Antibody Fv design against a Bacillota DNA-packaging protein

The site on this DNA-packaging protein from Bacillota posed a mixed chemical problem. Leucine, valine and alanine side chains lay on helices beside charges of both signs, and the adjoining loop offered exposed backbone and several carboxylates. A binder had to cover nonpolar surface while compensating any polar groups that it took out of water.

Target sequence: MLGKIKLDLRIAHGAMDSDIQDNIDACLSDLARVGVVLIENADPLIVKAVKLYCRWQYNFENQADRYMKAYMSLRDALSLCGDYKGED

Starting Fv: VH: QVQLVQSGAEVKKPGASVKVSCKASGYTFTSYWMNWVRQAPRQGLEWMGMIFPGSGDTRYAQKFKDRVTMTRDTSTSTVYMELSSLRSEDTAVYYCARPSYRRGINIGLQYWGQGTLVTVSS VL: DIVMTQTPLSLSVTPGQPASISCRSSESLLNLFGRLALYWYLHKPGQPPQLLIYLASNRASGVPDRFSGSGSGTDFTLKISRVEAEDVGVYYCMQDLQTPFTFGGGTKVEIK

Backbone model:
Amino acid sequence: MLGKIKLDLRIAHGAMDSDIQDNIDACLSDLARVGVVLIENADPLIVKAVKLYCRWQYNFENQADRYMKAYMSLRDALSLCGDYKGED
Amino acid sequence: QVQLVQSGAEVKKPGASVKVSCKASGYTFTSYWMNWVRQAPRQGLEWMGMIFPGSGDTRYAQKFKDRVTMTRDTSTSTVYMELSSLRSEDTAVYYCARPSYRRGINIGLQYWGQGTLVTVSS
Amino acid sequence: DIVMTQTPLSLSVTPGQPASISCRSSESLLNLFGRLALYWYLHKPGQPPQLLIYLASNRASGVPDRFSGSGSGTDFTLKISRVEAEDVGVYYCMQDLQTPFTFGGGTKVEIK
């Protein structure tokens, strides 16, 4: 996950790794808050959600508001999908 | 066996509040949204909102947002729906309902409580 | 909010004859995984609503094969191939693509 987010943010150095990992963990916790819990590391929609969250947090290309809205829209849609819920 | 058992019928006056309970058993209570749906006499089904018991997060239909509060008690596996400032139009059967999932596929609201009649009359 | 419009409001059906109920949504119900977030319920007096069809076309467990669902995008149909006495009640379509979840206005099915 960390490597994919660094590439997306265009960050090549390791100086921000701890902060970026903290933001990755915060995003996954926000997803868990709304019932998105059966998360595979390579799931494309989860990766997209983390990318949008981190773009928001770091004001990527001065578009933080756009990425915040895109993140919240995707998060809310994921919360309603059965693919991230416990099985009966 | 998934089971949802609701509190008994209530009679209220206009302006009062009602709190309906839904006790869940047979599954991991904190992992599934719990929905509230009502039906007034000679009316259709109406979704009121839902709560995620794991976090307490709620989403309400706009019509009820100012009057409804949904809470849960994880120690008793019980959700509550409280509706305030009752009107005669709130006379209805109130249901709790839980979605079902199979291999990630949403089966819909498969599990329903027995319903709670709330009568609002002067 | 996604508006769900059901037609007809009521049906009176001779036993053994087919019935068809239409549901239209104000927006496409296609979700992130390419599934149609459309469900059919039967509500009989004195009972909770019963799930019949999920994701537009799949029968729920225990639902007889005379019930079938179809549709795409915004236009959906529930068919009962031969109506029986136990099929009497009010049928509702419902979407859970986004909150608030919304139901159609209902279709009352009676035996004549």

All structures and outcomes here were computed predictions, and real binding may differ. Binder residues carry the prefix H: for the heavy chain or L: for the light chain, and residues without a prefix belong to the target. Numbering is sequential along each chain. Each variant was made from, and compared with, the template, meaning the best design up to that point.

The first variant combined H:Arg59→Tyr, H:Arg98→Phe and H:Gly104→Lys. In the starting design, H:Arg59 in CDR-H2 formed a salt bridge with Asp76 and a hydrogen bond to Ser79. In CDR-H3, H:Arg98 paired with Asp88, and H:Gly104 made a backbone-to-backbone hydrogen bond with Asp83. This variant was predicted to be a far worse binder than the template and was dropped. It could not be placed reliably on the target. Lost charge pairing may have contributed, but the mutations could not be judged separately.

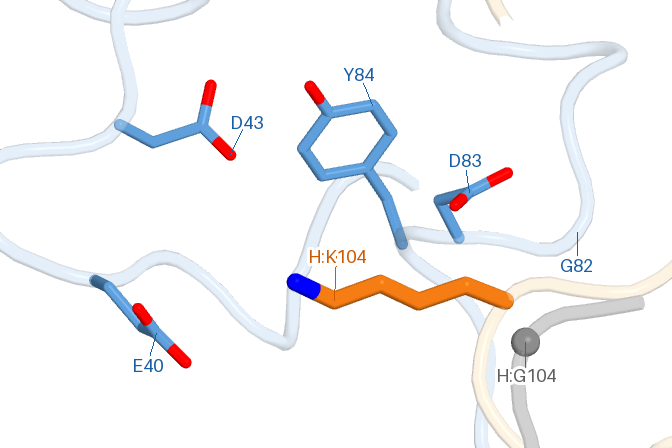
H:Gly104→Lys overlaid on the template's pose near Gly82, Asp83 and Tyr84, with the old residue in gray, the new side chain in orange and target residues in blue. These views use one predicted model apiece and draw its polar contacts as dashes; the discussion ignores those that don't recur across predictions.

H:Tyr101→Arg replaced a CDR-H3 residue that lay against Gly82 and Lys85 and hydrogen-bonded to Asp88 through its backbone. The model indicated impaired binding, so the tyrosine stayed. No dependable pose emerged. Possibly a flexible, charged side chain supported this template's hold on the target loop less well than the ring had.

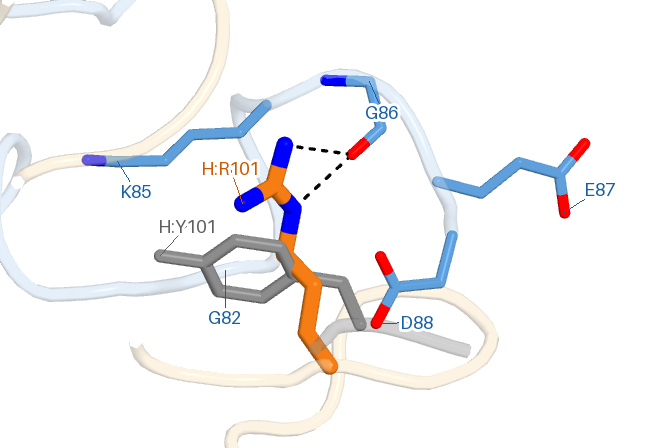
H:Tyr101→Arg beside Gly82, Lys85 and Asp88.

H:Phe52→Thr, H:Arg98→Tyr and L:Leu97→His were made together. H:Phe52 in CDR-H2 rested on Gly35, H:Arg98 paired with Asp88, and L:Leu97 in CDR-L3 only grazed Leu80. The predicted effect on binding was strongly unfavorable, and the set was discarded. The modeled complex was too uncertain to show new contacts. Threonine may have left Gly35 poorly covered, although either of the other mutations could have been responsible.

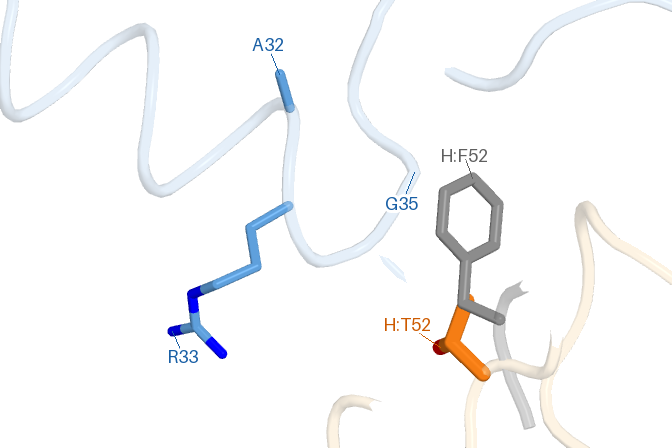
H:Phe52→Thr near Ala32, Arg33 and Gly35.

H:Arg59→His changed only the residue that engaged Asp76 and Ser79. Binding was expected to be far weaker than the template's, and arginine was retained. The variant had no convincing pose. Histidine is shorter than arginine and mostly uncharged at neutral pH, so it probably could not replace the salt bridge.

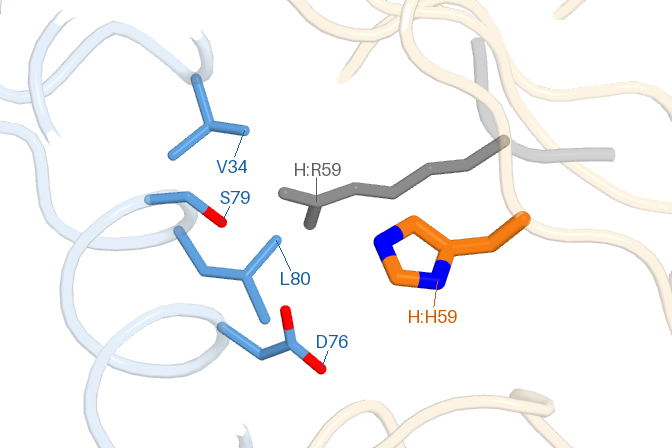
H:Arg59→His with Asp76, Ser79 and Leu80.

H:Tyr101→Lys returned to the ring lying against Gly82 and Lys85. As modeled, it appeared to impair binding severely, and it was not kept. Its contacts could not be assigned with confidence. Lysine lacks the flat group that tyrosine and arginine can each lay against a peptide backbone, which might explain why it fared worst of the three on this template.

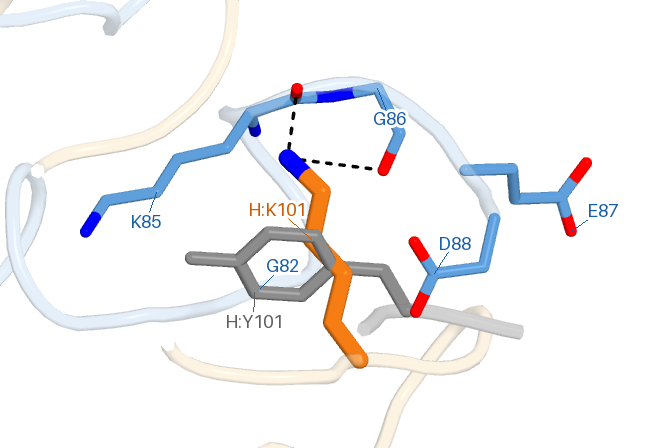
H:Tyr101→Lys beside Gly82, Lys85 and Asp88.

H:Arg59→Ser put a small hydroxyl side chain in place of the partner of Asp76 and Ser79. The variant was computed to be a much worse binder than the template and was set aside, with its position on the target unresolved. Together with the histidine result, this suggested that polarity alone was insufficient and that arginine's reach, charge or both mattered.

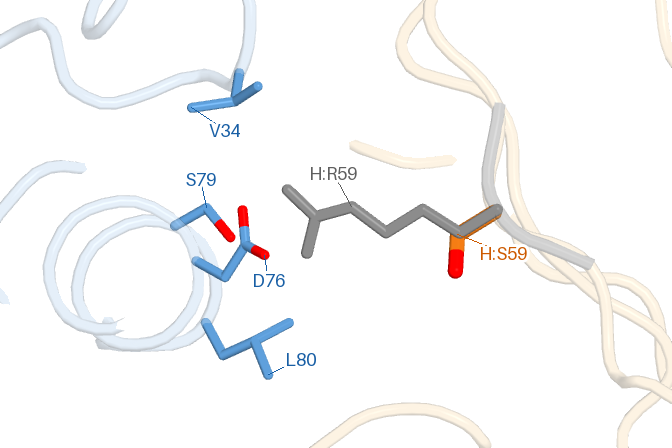
H:Arg59→Ser overlaid on the template's pose near Asp76 and Ser79.

H:Tyr32→Phe was paired with H:Pro99→Leu. The CDR-H1 tyrosine had only marginal contact with Gly86, Glu87 and Asp88, and the CDR-H3 proline had no consistent target contact. The model indicated improved binding, and this variant became the template. H:Phe32 packed against Asp88, while H:Leu99 still made no steady contact. Elsewhere, H:Asn106 gained hydrogen bonds to the backbone of Leu80 and Gly82, and L:Thr99 lost its packing on Leu80. Replacing proline may have let CDR-H3 settle differently, and removing the hydroxyl may have let the ring sit closer, but neither effect was isolated.

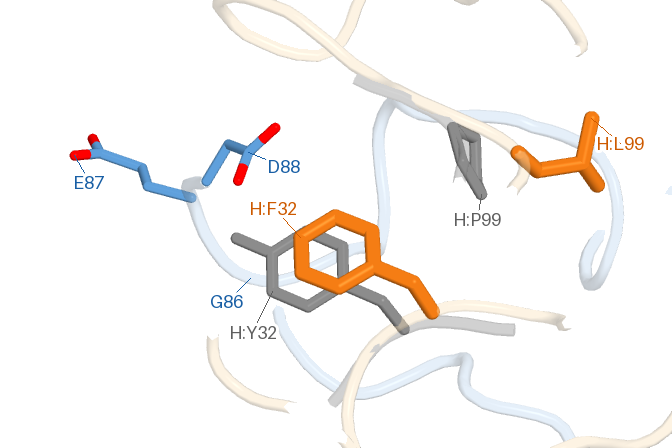
H:Tyr32→Phe and H:Pro99→Leu with Gly86, Glu87 and Asp88.

The next variant carried H:Trp33→Tyr, H:Phe52→Asn and H:Asn106→Phe. In the template, H:Trp33 in CDR-H1 covered Val34, H:Phe52 covered Val34 and Gly35, and H:Asn106 in CDR-H3 bonded to the backbone of Leu80 and Gly82. The computed call on binding was strongly unfavorable, so none of these was carried forward. There was no reliable pose to inspect. Phenylalanine cannot reproduce an amide's hydrogen bonds, and the other mutations reduced aromatic surface, so several causes were plausible.

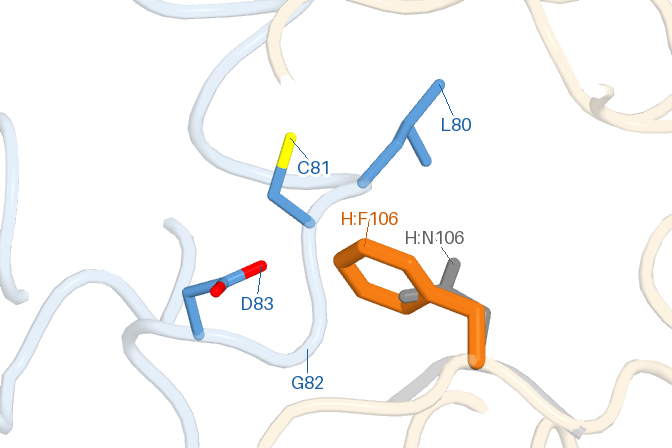
H:Asn106→Phe overlaid on the template's pose near Leu80, Cys81 and Gly82.

H:Ser55→Asn was combined with L:Gln98→Ile. The CDR-H2 serine sat against Arg33 and hydrogen-bonded to its backbone, whereas the CDR-L3 glutamine just brushed Leu80. Expected binding was much weaker than that of the template, which was kept. The model found no trustworthy arrangement for the complex. Asparagine may have been too large for the serine's position, though an effect of the isoleucine could not be excluded.

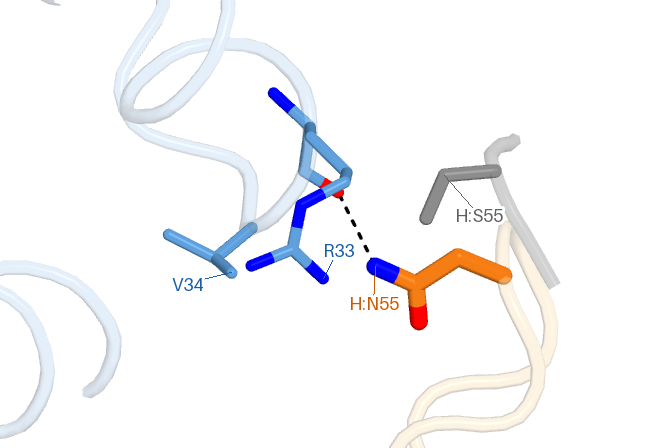
H:Ser55→Asn next to Arg33 and Val34.

L:Phe33→Val shortened a CDR-L1 side chain that contacted Cys81, Asp83 and Tyr84. In the model it appeared to enhance binding, and it joined the template. Valine kept only the contact with Asp83, so added packing did not explain the gain. A compact side chain may have fitted more easily beside that aspartate, which was also the salt-bridge partner of L:Arg35.

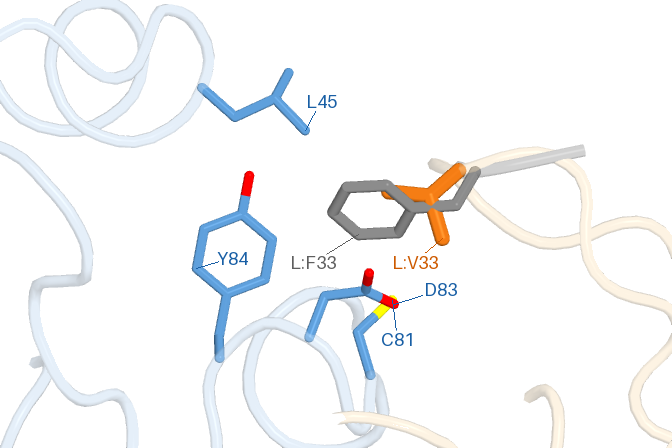
L:Phe33→Val with Leu45, Cys81, Asp83 and Tyr84.

H:Tyr101→Arg was then made on the updated template, where the tyrosine lay against Gly82 and Lys85. The variant was predicted to be about as good a binder as the template and was not adopted. Arginine preserved that packing and added hydrogen bonds to the backbone of Lys85 and Gly86. Meanwhile, H:Trp33 exchanged its packing on Val34 for a hydrogen bond to the Ser79 backbone. These gains and losses may have canceled. The contrast with the earlier arginine variant suggested that tolerance here depended on the surrounding sequence.

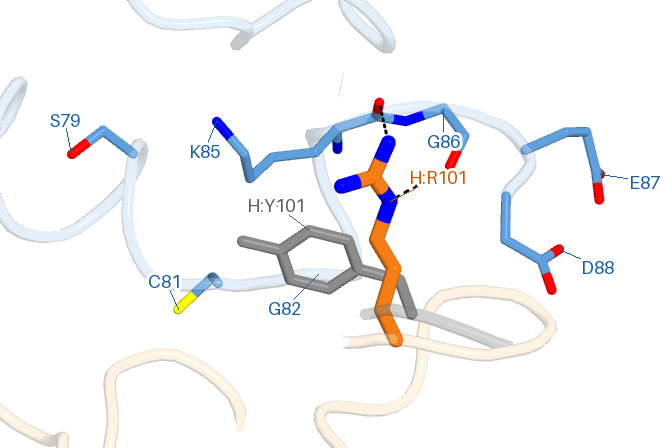
H:Tyr101→Arg with Ser79, Gly82, Lys85 and Gly86.

H:Asp57→Pro, H:Arg103→Asn and H:Asn106→Pro came together. H:Asp57 in CDR-H2 formed a salt bridge with Arg33, H:Arg103 in CDR-H3 lightly touched Glu87, and H:Asn106 bonded to the backbone of Leu80 and Gly82. The model indicated greatly impaired binding, and the variant was dropped. Its placement was uncertain. Proline could supply neither the charge nor the side-chain hydrogen bonds and may also have distorted both loops, but no single mutation could be blamed.

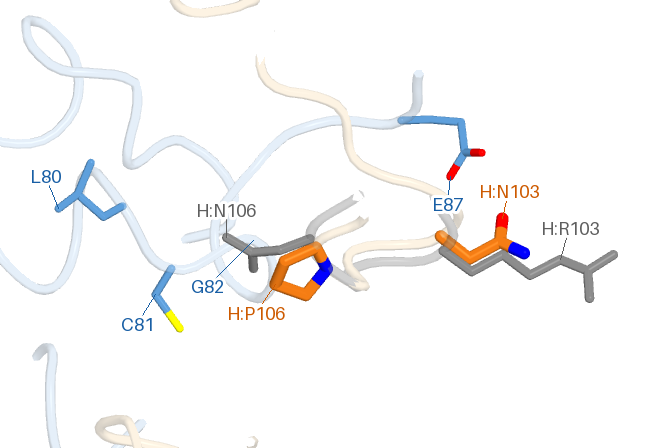
H:Asn106→Pro and H:Arg103→Asn near Leu80, Gly82 and Glu87.

H:Tyr101→Arg next came with L:Val33→Pro and L:Thr99→Ile. H:Tyr101 contacted Gly82 and Lys85, L:Val33 contacted Asp83, and L:Thr99 in CDR-L3 scarcely reached Leu80. The predicted effect on binding was strongly unfavorable, and the template was unchanged. No credible pose was obtained. Because arginine alone had been neutral on this template, the light-chain mutations or their combination with it were the likely cause. Proline, for example, could have distorted CDR-L1.

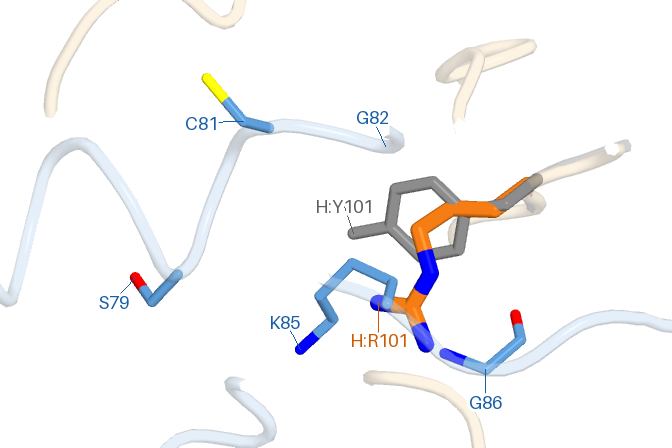
H:Tyr101→Arg overlaid on the template's pose near Gly82, Lys85 and Gly86.

Another variant combined H:Ser31→Asn, H:Phe52→Tyr and H:Arg98→His. H:Ser31 in CDR-H1 had no regular target partner, H:Phe52 covered Val34 and Gly35, and H:Arg98 paired with Asp88. Binding was expected to be stronger than the template's, and all three mutations were carried forward. H:Asn31 grazed Asp88, H:Tyr52 kept the ring's contacts, and H:His98 made no lasting contact. These changes did not explain the gain, but they suggested that the salt bridge to Asp88 was dispensable in this combination.

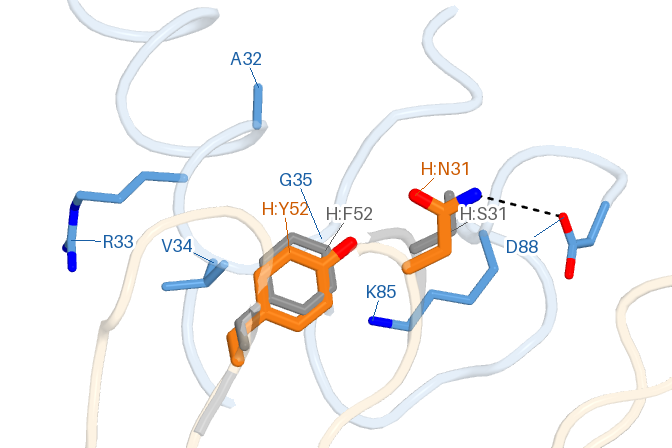
H:Phe52→Tyr and H:Ser31→Asn with Val34, Gly35 and Asp88.

H:Leu99→Gly removed a CDR-H3 side chain that by then just reached Leu80. As modeled, it appeared to impair binding, so leucine stayed. Glycine made no consistent contact, and packing was lost between H:Tyr101 and Gly82 and between L:Leu32 and Leu78. Leucine may therefore have acted indirectly, bracing the loops that met the target.

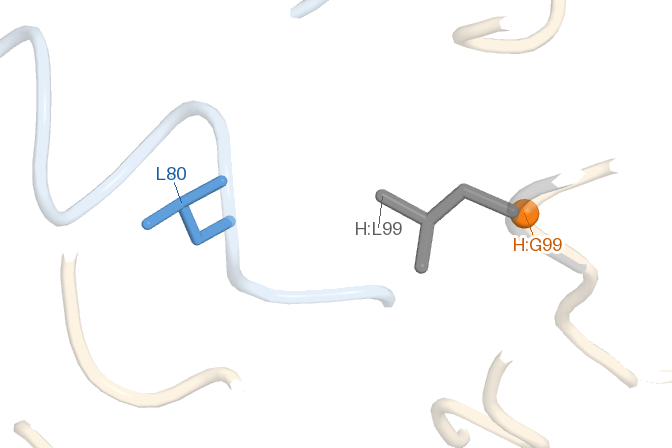
H:Leu99→Gly near Leu80.

The best design carried H:Ser31→Asn, H:Tyr32→Phe, H:Phe52→Tyr, H:Arg98→His, H:Pro99→Leu and L:Phe33→Val. It was predicted to bind far better than the starting Fv, and its interface was modeled with confidence.

Final Fv: VH: QVQLVQSGAEVKKPGASVKVSCKASGYTFTNFWMNWVRQAPRQGLEWMGMIYPGSGDTRYAQKFKDRVTMTRDTSTSTVYMELSSLRSEDTAVYYCAHLSYRRGINIGLQYWGQGTLVTVSS VL: DIVMTQTPLSLSVTPGQPASISCRSSESLLNLVGRLALYWYLHKPGQPPQLLIYLASNRASGVPDRFSGSGSGTDFTLKISRVEAEDVGVYYCMQDLQTPFTFGGGTKVEIK

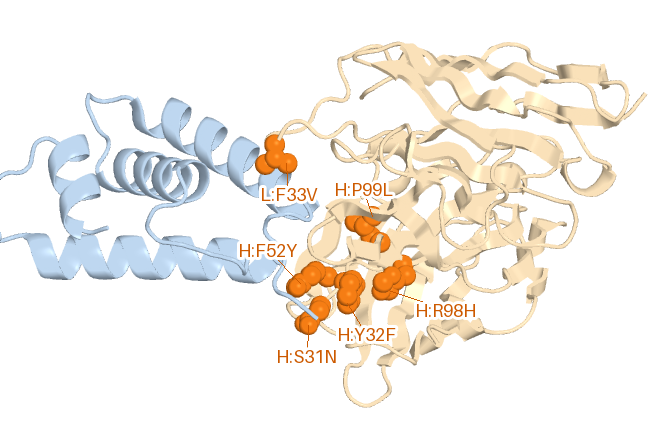
The final complex, with the target in pale blue, the binder in pale orange and the side chains that differ from the start as orange spheres.

On the target's helices, the predictions most clearly favored the long, positive H:Arg59 opposite Asp76 and Ser79. The best design also kept aromatic rings, H:Trp33 and H:Tyr52, over Val34 and the adjacent Gly35, with the small H:Ser55 and acidic H:Asp57 at Arg33. Nonpolar L:Leu32 covered Leu45, Ala77 and Leu78, and L:Phe101 covered Leu80, although neither was varied.

Along the target's loop, the favored arrangement had H:Gly104 and H:Asn106 bonding to exposed backbone and a flat side chain, H:Tyr101, against Gly82 and Lys85. Compact L:Val33 and positive L:Arg35 met Asp83, while Asp88 received packing from H:Phe32 and a hydrogen bond from H:Thr28. H:Leu99 appeared to provide support. The predictions argued against shortening H:Arg59, replacing H:Tyr101 with lysine or reducing H:Leu99 to glycine. Less certainly, because the evidence came from combined mutations, they also disfavored losing the ring at H:52 or putting proline at contact positions.